Mutating a minibinder against a bacterial VRR-NUC domain

The binder covers a patch of beta sheet on its target, a bacterial VRR-NUC domain-containing protein, together with the adjoining loops and part of a helix. The strands present aromatic and aliphatic side chains, while the loops offer exposed backbone and some polar groups.

The target sequence is: MTEQKIQKRILRFLKDIGAYPAKIVTGNRAGIPDILACVNGRFVAIEVKVPGKEATKLQDLHLQRIKEAGGVAFVAHGADEVREALMKAGLI

The 93-residue minibinder starts as: QQEENDEEAEEILKVLELSVDSVVSSENLVTAWLDTMEFVIQIANDPEIIREAIDLLRRLKAKLKKKGASTEIIKKVDAVIDIGKEKLKKVKQ

Backbone model:
Amino acid sequence: MTEQKIQKRILRFLKDIGAYPAKIVTGNRAGIPDILACVNGRFVAIEVKVPGKEATKLQDLHLQRIKEAGGVAFVAHGADEVREALMKAGLI
Amino acid sequence: QQEENDEEAEEILKVLELSVDSVVSSENLVTAWLDTMEFVIQIANDPEIIREAIDLLRRLKAKLKKKGASTEIIKKVDAVIDIGKEKLKKVKQ
Repeated sequence: MTEQKIQKRILRFLKDIGAYPAKIVTGNRAGIPDILACVNGRFVAIEVKVPGKEATKLQDLHLQRIKEAGGVAFVAHGADEVREALMKAGLI
Repeated sequence: QQEENDEEAEEILKVLELSVDSVVSSENLVTAWLDTMEFVIQIANDPEIIREAIDLLRRLKAKLKKKGASTEIIKKVDAVIDIGKEKLKKVKQ
């Protein structure tokens, strides 16, 4: 499954649960996650990867900063991982 | 092309607006939020979108000052506001 198809499934899931997602398409800024969302007022950052691919070091650093701050930031390979991460954060 | 960038900027700006109250709890989260705002300003071509971004930054600054945020984070907010003001000049002429 392509990264683009995974992103579409994640965006659909986020919209279905009432979140406000945005996909980052324009520009090649290092470290900006693929999907940003507001879920119940919380800033959520999601880096999307196909199974077996890793986030870059810069992407990992940005996600880690958000996590250490008590924010919600993670790498996901599908909508099920997004659901699980949001449940762990108490957002759904 | 420019219309597509403005649509993307508007969508991202909405995420930032809806999350502004929650991010002030952590300066690292504010930093990530500011990086995203800088991206919005970079891609936006509609001056109204840029004005809305600057207004939201000013709202963030006021909230941070109310919570006693560090001068360091306030300087970061001011830097992004300055970027927005410069972009506004460029797109208007």

At the outset, the binder's first helix lays Val15, Leu18 and Ser19 across the strand surface formed by target Tyr20, Leu36, Ala37, Cys38 and Phe43. Its second helix runs from target Ala69 to the loop around target Thr26. All structures and binding outcomes here are computed predictions, and none comes from an experiment. Each round mutates the working design, meaning the best one so far, and is compared with it.

Round 1. L18H probably makes no difference to predicted binding. Binder Leu18, in the first helix, rests against target Tyr20 and Cys38, and histidine keeps both partners, although binder Glu8 loses its packing against target Thr26. The flat imidazole ring seems an adequate substitute for leucine without adding anything, so Leu18 stays.

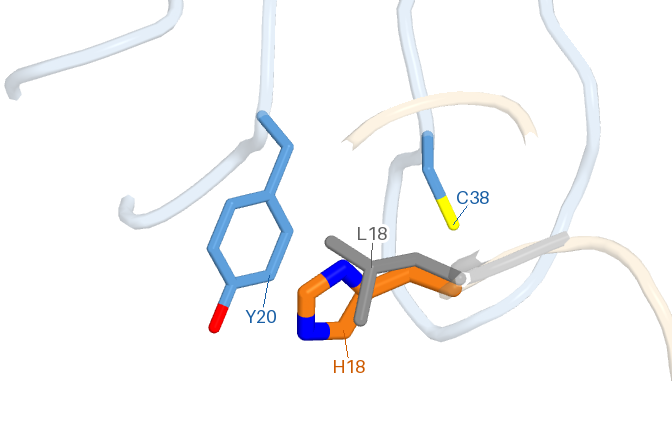
L18H is shown with the old side chain in gray, the new one in orange, and target Tyr20 and Cys38 in blue. These views use one predicted model apiece and draw its polar contacts as dashes; only those that persist from model to model count as bonds in the text.

Round 2. Under S26L, L29I and W33F, the interface is predicted to become far weaker. Binder Ser26, in the loop between the helices, grazes target Ala69. In the second helix, Leu29 lies against target Gly71 and Trp33 brushes target Phe43. The variant cannot be placed reliably, so there are no new contacts to read and no single mutation to blame. All three are dropped.

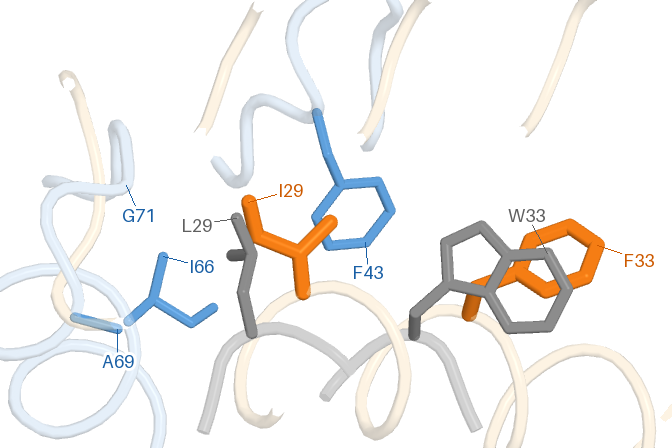
L29I and W33F are shown near target Phe43, Ile66, Ala69 and Gly71, with the variant laid onto the earlier design's pose.

Round 3. The predicted effect of I12L, L18Y and L29R, judged against the working design, is a large reduction in binding. Binder Ile12 normally meets target Ile24, Leu18 meets target Tyr20 and Cys38, and Leu29 meets target Gly71. No dependable binding mode remains. Added bulk at 18 or charge at 29 could disturb the packing, but the effects cannot be separated, and the set is discarded.

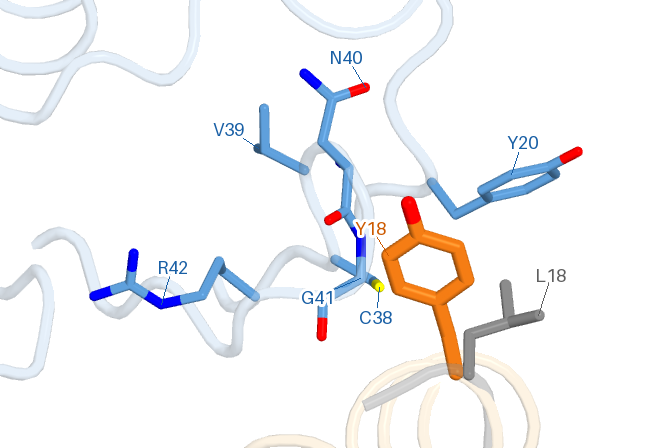
L18Y is shown near target Tyr20 and Cys38 through Arg42, with the variant superimposed on the earlier design's pose.

Round 4. Q42R on the binder leaves computed binding flat against the working design. Glutamine at this second-helix position only skims target Arg29, and arginine does the same. Like charges might be expected to repel, but the contact is presumably too marginal to matter. Gln42 stays.

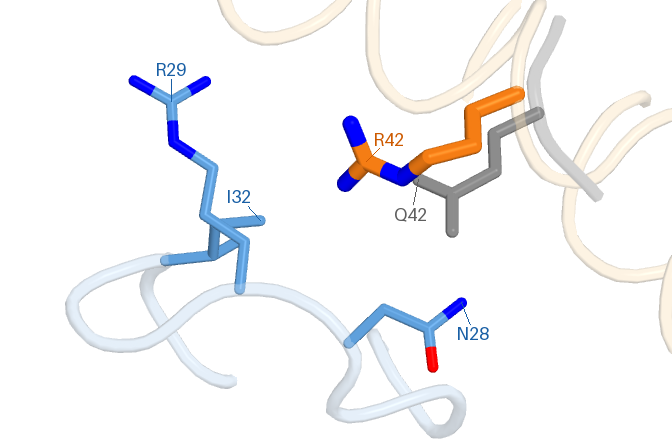
Q42R is shown with target Asn28, Arg29 and Ile32.

Round 5. S19T probably leaves modelled binding unchanged. Binder Ser19, in the first helix, sits against target Phe43. Threonine keeps that contact and, larger by a methyl group, also reaches target Cys38. There appears to be room for the methyl but little reward for it, and the mutation is not kept.

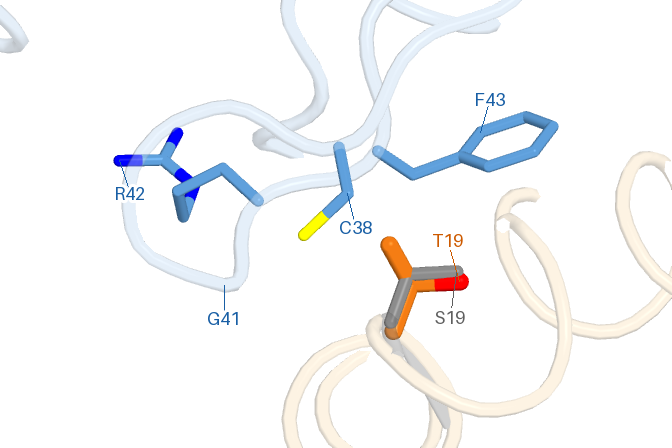
S19T is shown with target Cys38, Gly41, Arg42 and Phe43.

Round 6. Under L18I, the interface is expected to become far weaker. Where binder Leu18 fits against target Tyr20 and Cys38, the isoleucine variant has no trustworthy placement at all. The two side chains match in size and are both hydrophobic, which points to shape: isoleucine branches next to the backbone and may fit this helical site poorly. Leu18 is retained.

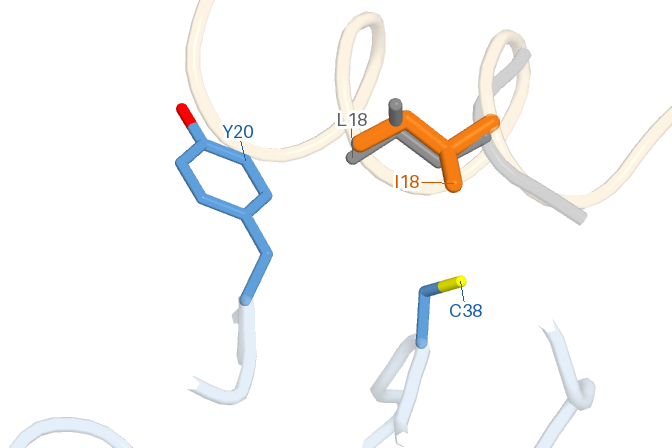
L18I is shown with target Tyr20 and Cys38.

Round 7. The computed effect of D35N on binding is neutral. Binder Asp35, in the second helix, has no consistent partner in this model, and asparagine makes only a glancing contact with target Ile32. Removing the charge seems to matter little while the side chain is so loosely engaged. Asp35 stays.

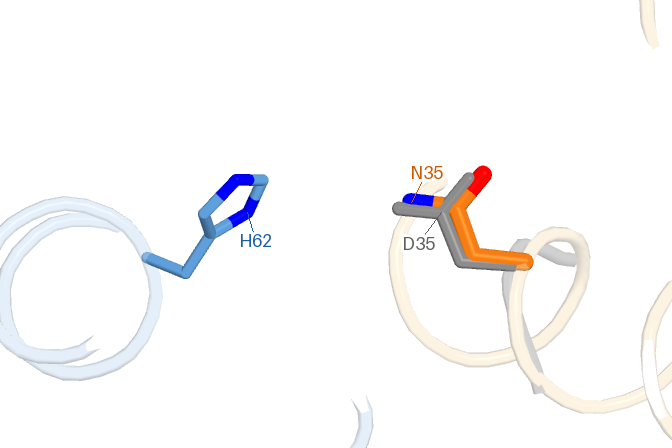
D35N is shown with target His62.

Round 8. V15E, L16Y and D35L send predicted binding far below that of the working design. Binder Val15 sits centrally, against target Tyr20, Leu36, Ala37 and Phe43, whereas Leu16 hardly reaches target Phe43 and binder Asp35 has no steady partner. The variant finds no convincing position and is dropped. Burying glutamate in a hydrophobic patch is the likeliest cause, though it is not tested alone.

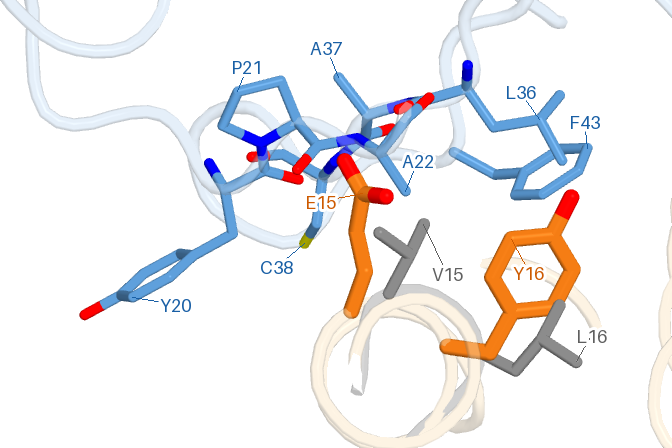
V15E and L16Y are shown near target Tyr20, Leu36, Ala37 and Phe43, with the variant laid onto the earlier design's pose.

Round 9. E38K probably makes no difference to predicted binding. Neither glutamate nor lysine at this second-helix position makes lasting contact with the target, which is presumably why even a charge reversal goes unnoticed. The working design keeps Glu38.

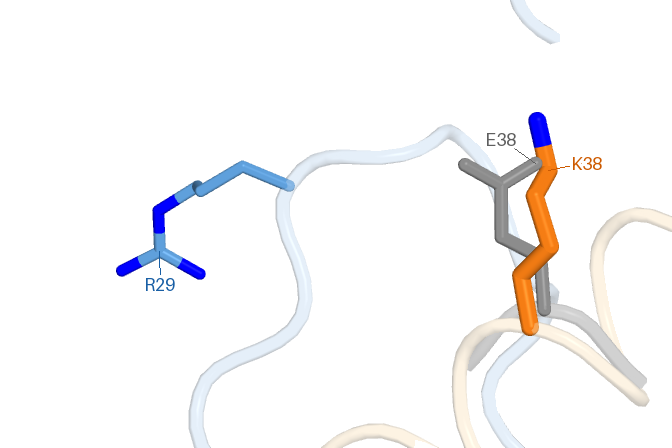
E38K is shown with target Arg29.

Round 10. Under L18Q, the modelled interface becomes weaker. Glutamine still lies against target Tyr20 and Cys38. Binder Glu8 loses its packing with target Thr26, but that also happens with L18H at no cost. A flexible, polar amide may simply cover this patch less well than leucine or a histidine ring does. Leu18 stays.

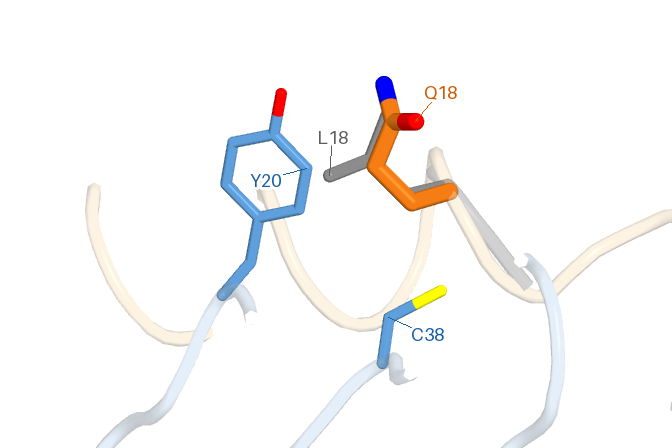
L18Q is shown with target Tyr20 and Cys38.

Round 11. The predicted effect of E11N, judged against the working design, is an improvement. Binder Glu11, in the first helix, only grazes target Ala22, while asparagine forms a hydrogen bond to target Tyr20. The shorter, neutral amide seems well suited to the edge of the hydrophobic patch, where it gives the tyrosine a polar partner. E11N is carried forward.

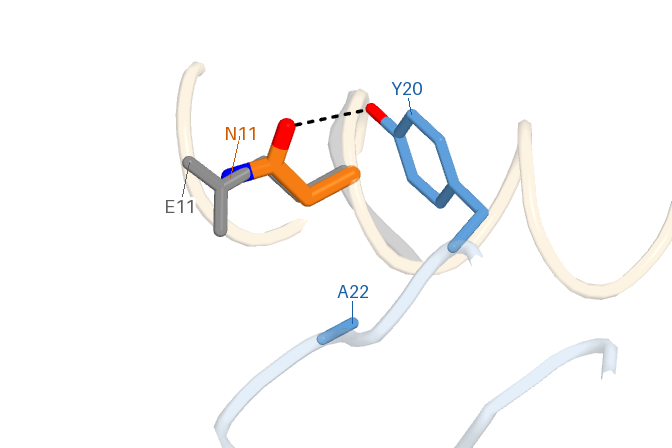
E11N is shown with target Tyr20 and Ala22.

Round 12. S26N on the binder moves computed binding up. Serine in the connecting loop scarcely reaches target Ala69, but asparagine rests against it and hydrogen bonds to its backbone. Binder Ser22 also picks up packing against target Arg42. The longer side chain plausibly fastens the loop to the end of the target's helix, and S26N joins the working design.

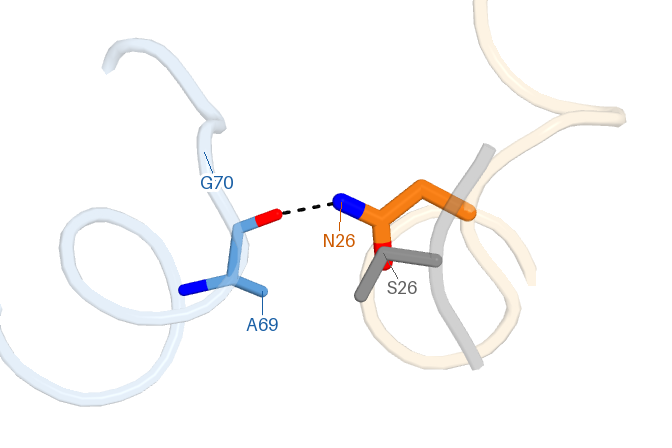
S26N is shown with target Ala69 and Gly70.

Round 13. F39H probably leaves predicted binding where it is. Binder Phe39, in the second helix, covers target Ile24, Asn28 and Ile32. Histidine keeps both isoleucines, gives up the asparagine and hydrogen bonds to the backbone of target Thr26. That threonine also gains hydrogen bonds from binder Asn5 and Glu8, and packing from binder Ile43. The polar gains may only offset the loss of hydrophobic surface, and Phe39 stays.

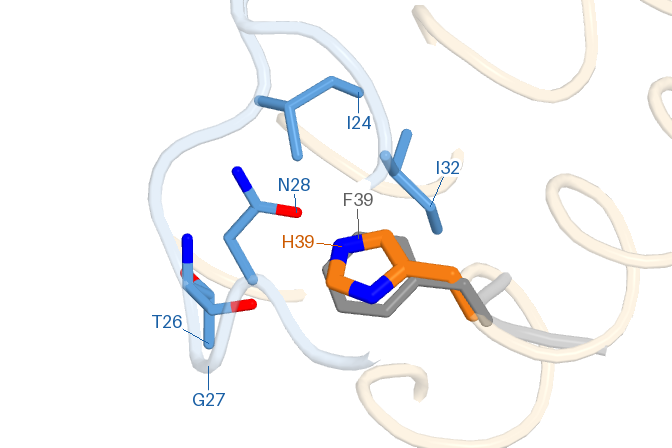
F39H is shown with target Ile24, Thr26, Gly27, Asn28 and Ile32.

Round 14. Under A32I, the interface is predicted to become stronger. Binder Ala32, in the second helix, touches target Ile66, and isoleucine extends the contact to target Arg65. Elsewhere, binder Glu8 gains a hydrogen bond to target Thr26, while binder Thr36 eases away from target Leu36. The larger hydrophobic side chain likely fills spare room against the target's helix. A32I is kept.

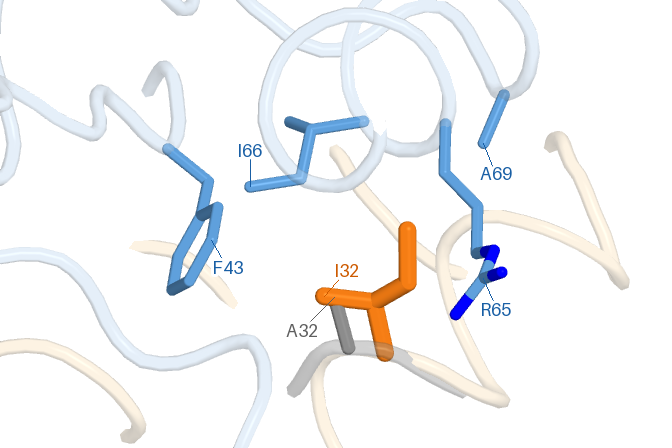
A32I is shown with target Phe43, Arg65, Ile66 and Ala69.

Round 15. The computed effect of S22A is a reduction in binding. Binder Ser22, late in the first helix, hydrogen bonds to the backbone of target Gly41. Alanine lacks the hydroxyl and merely leans on target Arg42. This suggests that a polar link to the loop's backbone is worth more than a small packing contact, and the mutation is rejected.

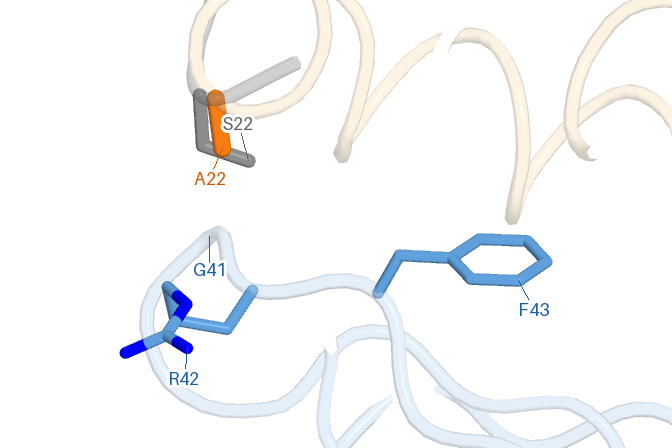
S22A is shown with target Gly41, Arg42 and Phe43.

Round 16. I12L on the binder takes predicted binding down. In the first helix, Ile12 sits against target Ile24. Leucine keeps that partner and adds target Ala22 and Leu36, and binder Thr36 regains its packing with target Leu36. The contacts do not explain the loss, and touching more residues evidently need not mean a better fit. Ile12 stays.

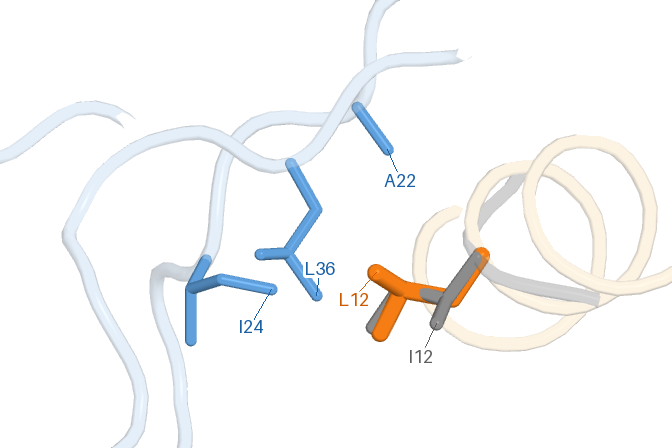
I12L is shown with target Ala22, Ile24 and Leu36.

Round 17. V23S probably improves modelled binding. At this position near the end of the first helix, both valine and serine only brush target Phe43, and binder Val15 loses its packing against that ring. Nothing in these contacts accounts for the gain, but V23S is carried forward.

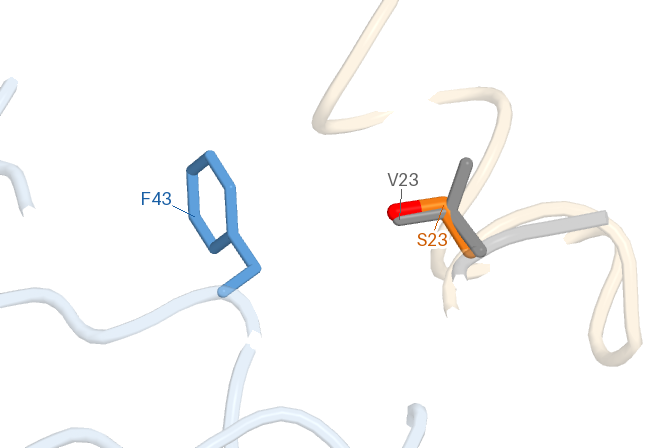
V23S is shown with target Phe43.

Round 18. Under S22K, D35E and T36V, the interface is expected to become stronger. Binder Lys22 exchanges serine's hydrogen bond to the backbone of target Gly41 for one to the backbone of target Asn40, and lies along target Gly41 and Arg42. Binder Asp35 by now has a salt bridge with target Arg65, which glutamate preserves. Binder Thr36 only skims target Leu36 and Phe43, whereas valine, with a methyl in place of the hydroxyl, settles against target Ile32 and Leu36. Each change is chemically reasonable, but none can be credited alone. All three are kept.

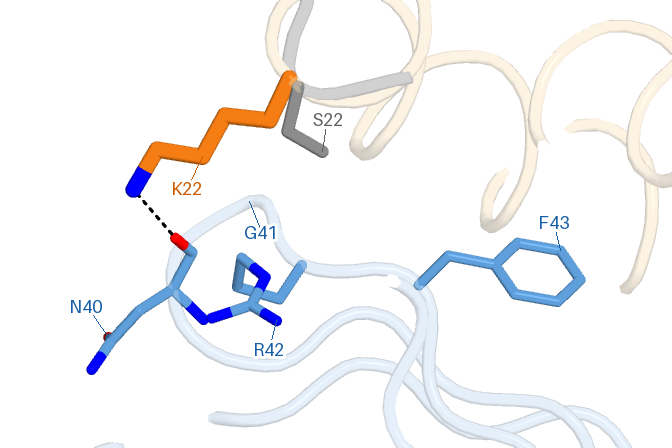
S22K is shown with target Asn40, Gly41, Arg42 and Phe43.

Round 19. The predicted effect of K22L, N26I and I32L is a large reduction in binding. Binder Leu22 still meets target Gly41 and Arg42 but cannot make the hydrogen bond to target Asn40. Binder Ile26 loses the bond to target Ala69 and only grazes that residue and Gly70. Binder Leu32 keeps target Ile66 but lets go of Phe43 and Arg65. Binder Leu29 and Phe39 also lose target Gly71 and Ile24, respectively, although binder Val15 regains target Phe43. Lost backbone bonds and poorer packing may both contribute, and the set is dropped.

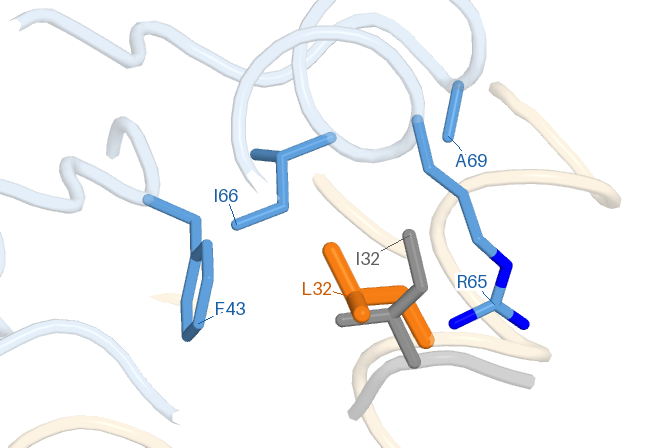
I32L is shown with target Phe43, Arg65, Ile66 and Ala69.

The best design overall is the one from round 18, carrying E11N, S22K, V23S, S26N, A32I, D35E and T36V. It is predicted to bind far better than the starting design, and its interface is modelled with confidence.

Its sequence is: QQEENDEEAENILKVLELSVDKSVSNENLVTIWLEVMEFVIQIANDPEIIREAIDLLRRLKAKLKKKGASTEIIKKVDAVIDIGKEKLKKVKQ

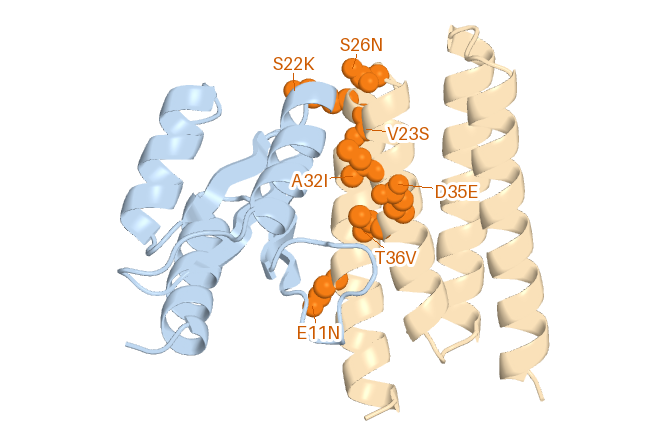
The whole final complex is shown with the target in pale blue, the binder in pale orange, and side chains that differ from the start as orange spheres.

The predictions favor a binder with a closely fitted hydrophobic center. On the first helix, that means Ile12 against target Ile24, Val15 against target Tyr20, Leu36 and Ala37, and Leu18 against target Tyr20 and Cys38, with a small residue at 19 over target Phe43. On the second, isoleucine is preferred to alanine at 32, against the target's helix. Binder Leu29, Val36 and Phe39 complete the nonpolar face, and histidine is tolerated at 18 or 39.

Around that center, the predictions favor polar side chains that reach a definite partner. Binder Asn5 and Glu8 hydrogen bond to target Thr26, and binder Asn11 to target Tyr20. Binder Asn26 bonds to the backbone of target Ala69, serine or lysine at 22 engages the backbone of the target's Asn40 and Gly41 loop, and an acidic residue at 35 pairs with target Arg65. Serine is also preferred to valine at binder position 23, for no evident reason.

Charge changes at binder positions 38 and 42 bring no predicted benefit. The changes to avoid are leucine at 12, isoleucine or glutamine at 18, and alanine at 22. On the less certain evidence of combined mutations, the predictions also argue against putting charge into the hydrophobic center, or replacing the hydrogen-bonding side chains at 22 and 26 with purely hydrophobic ones.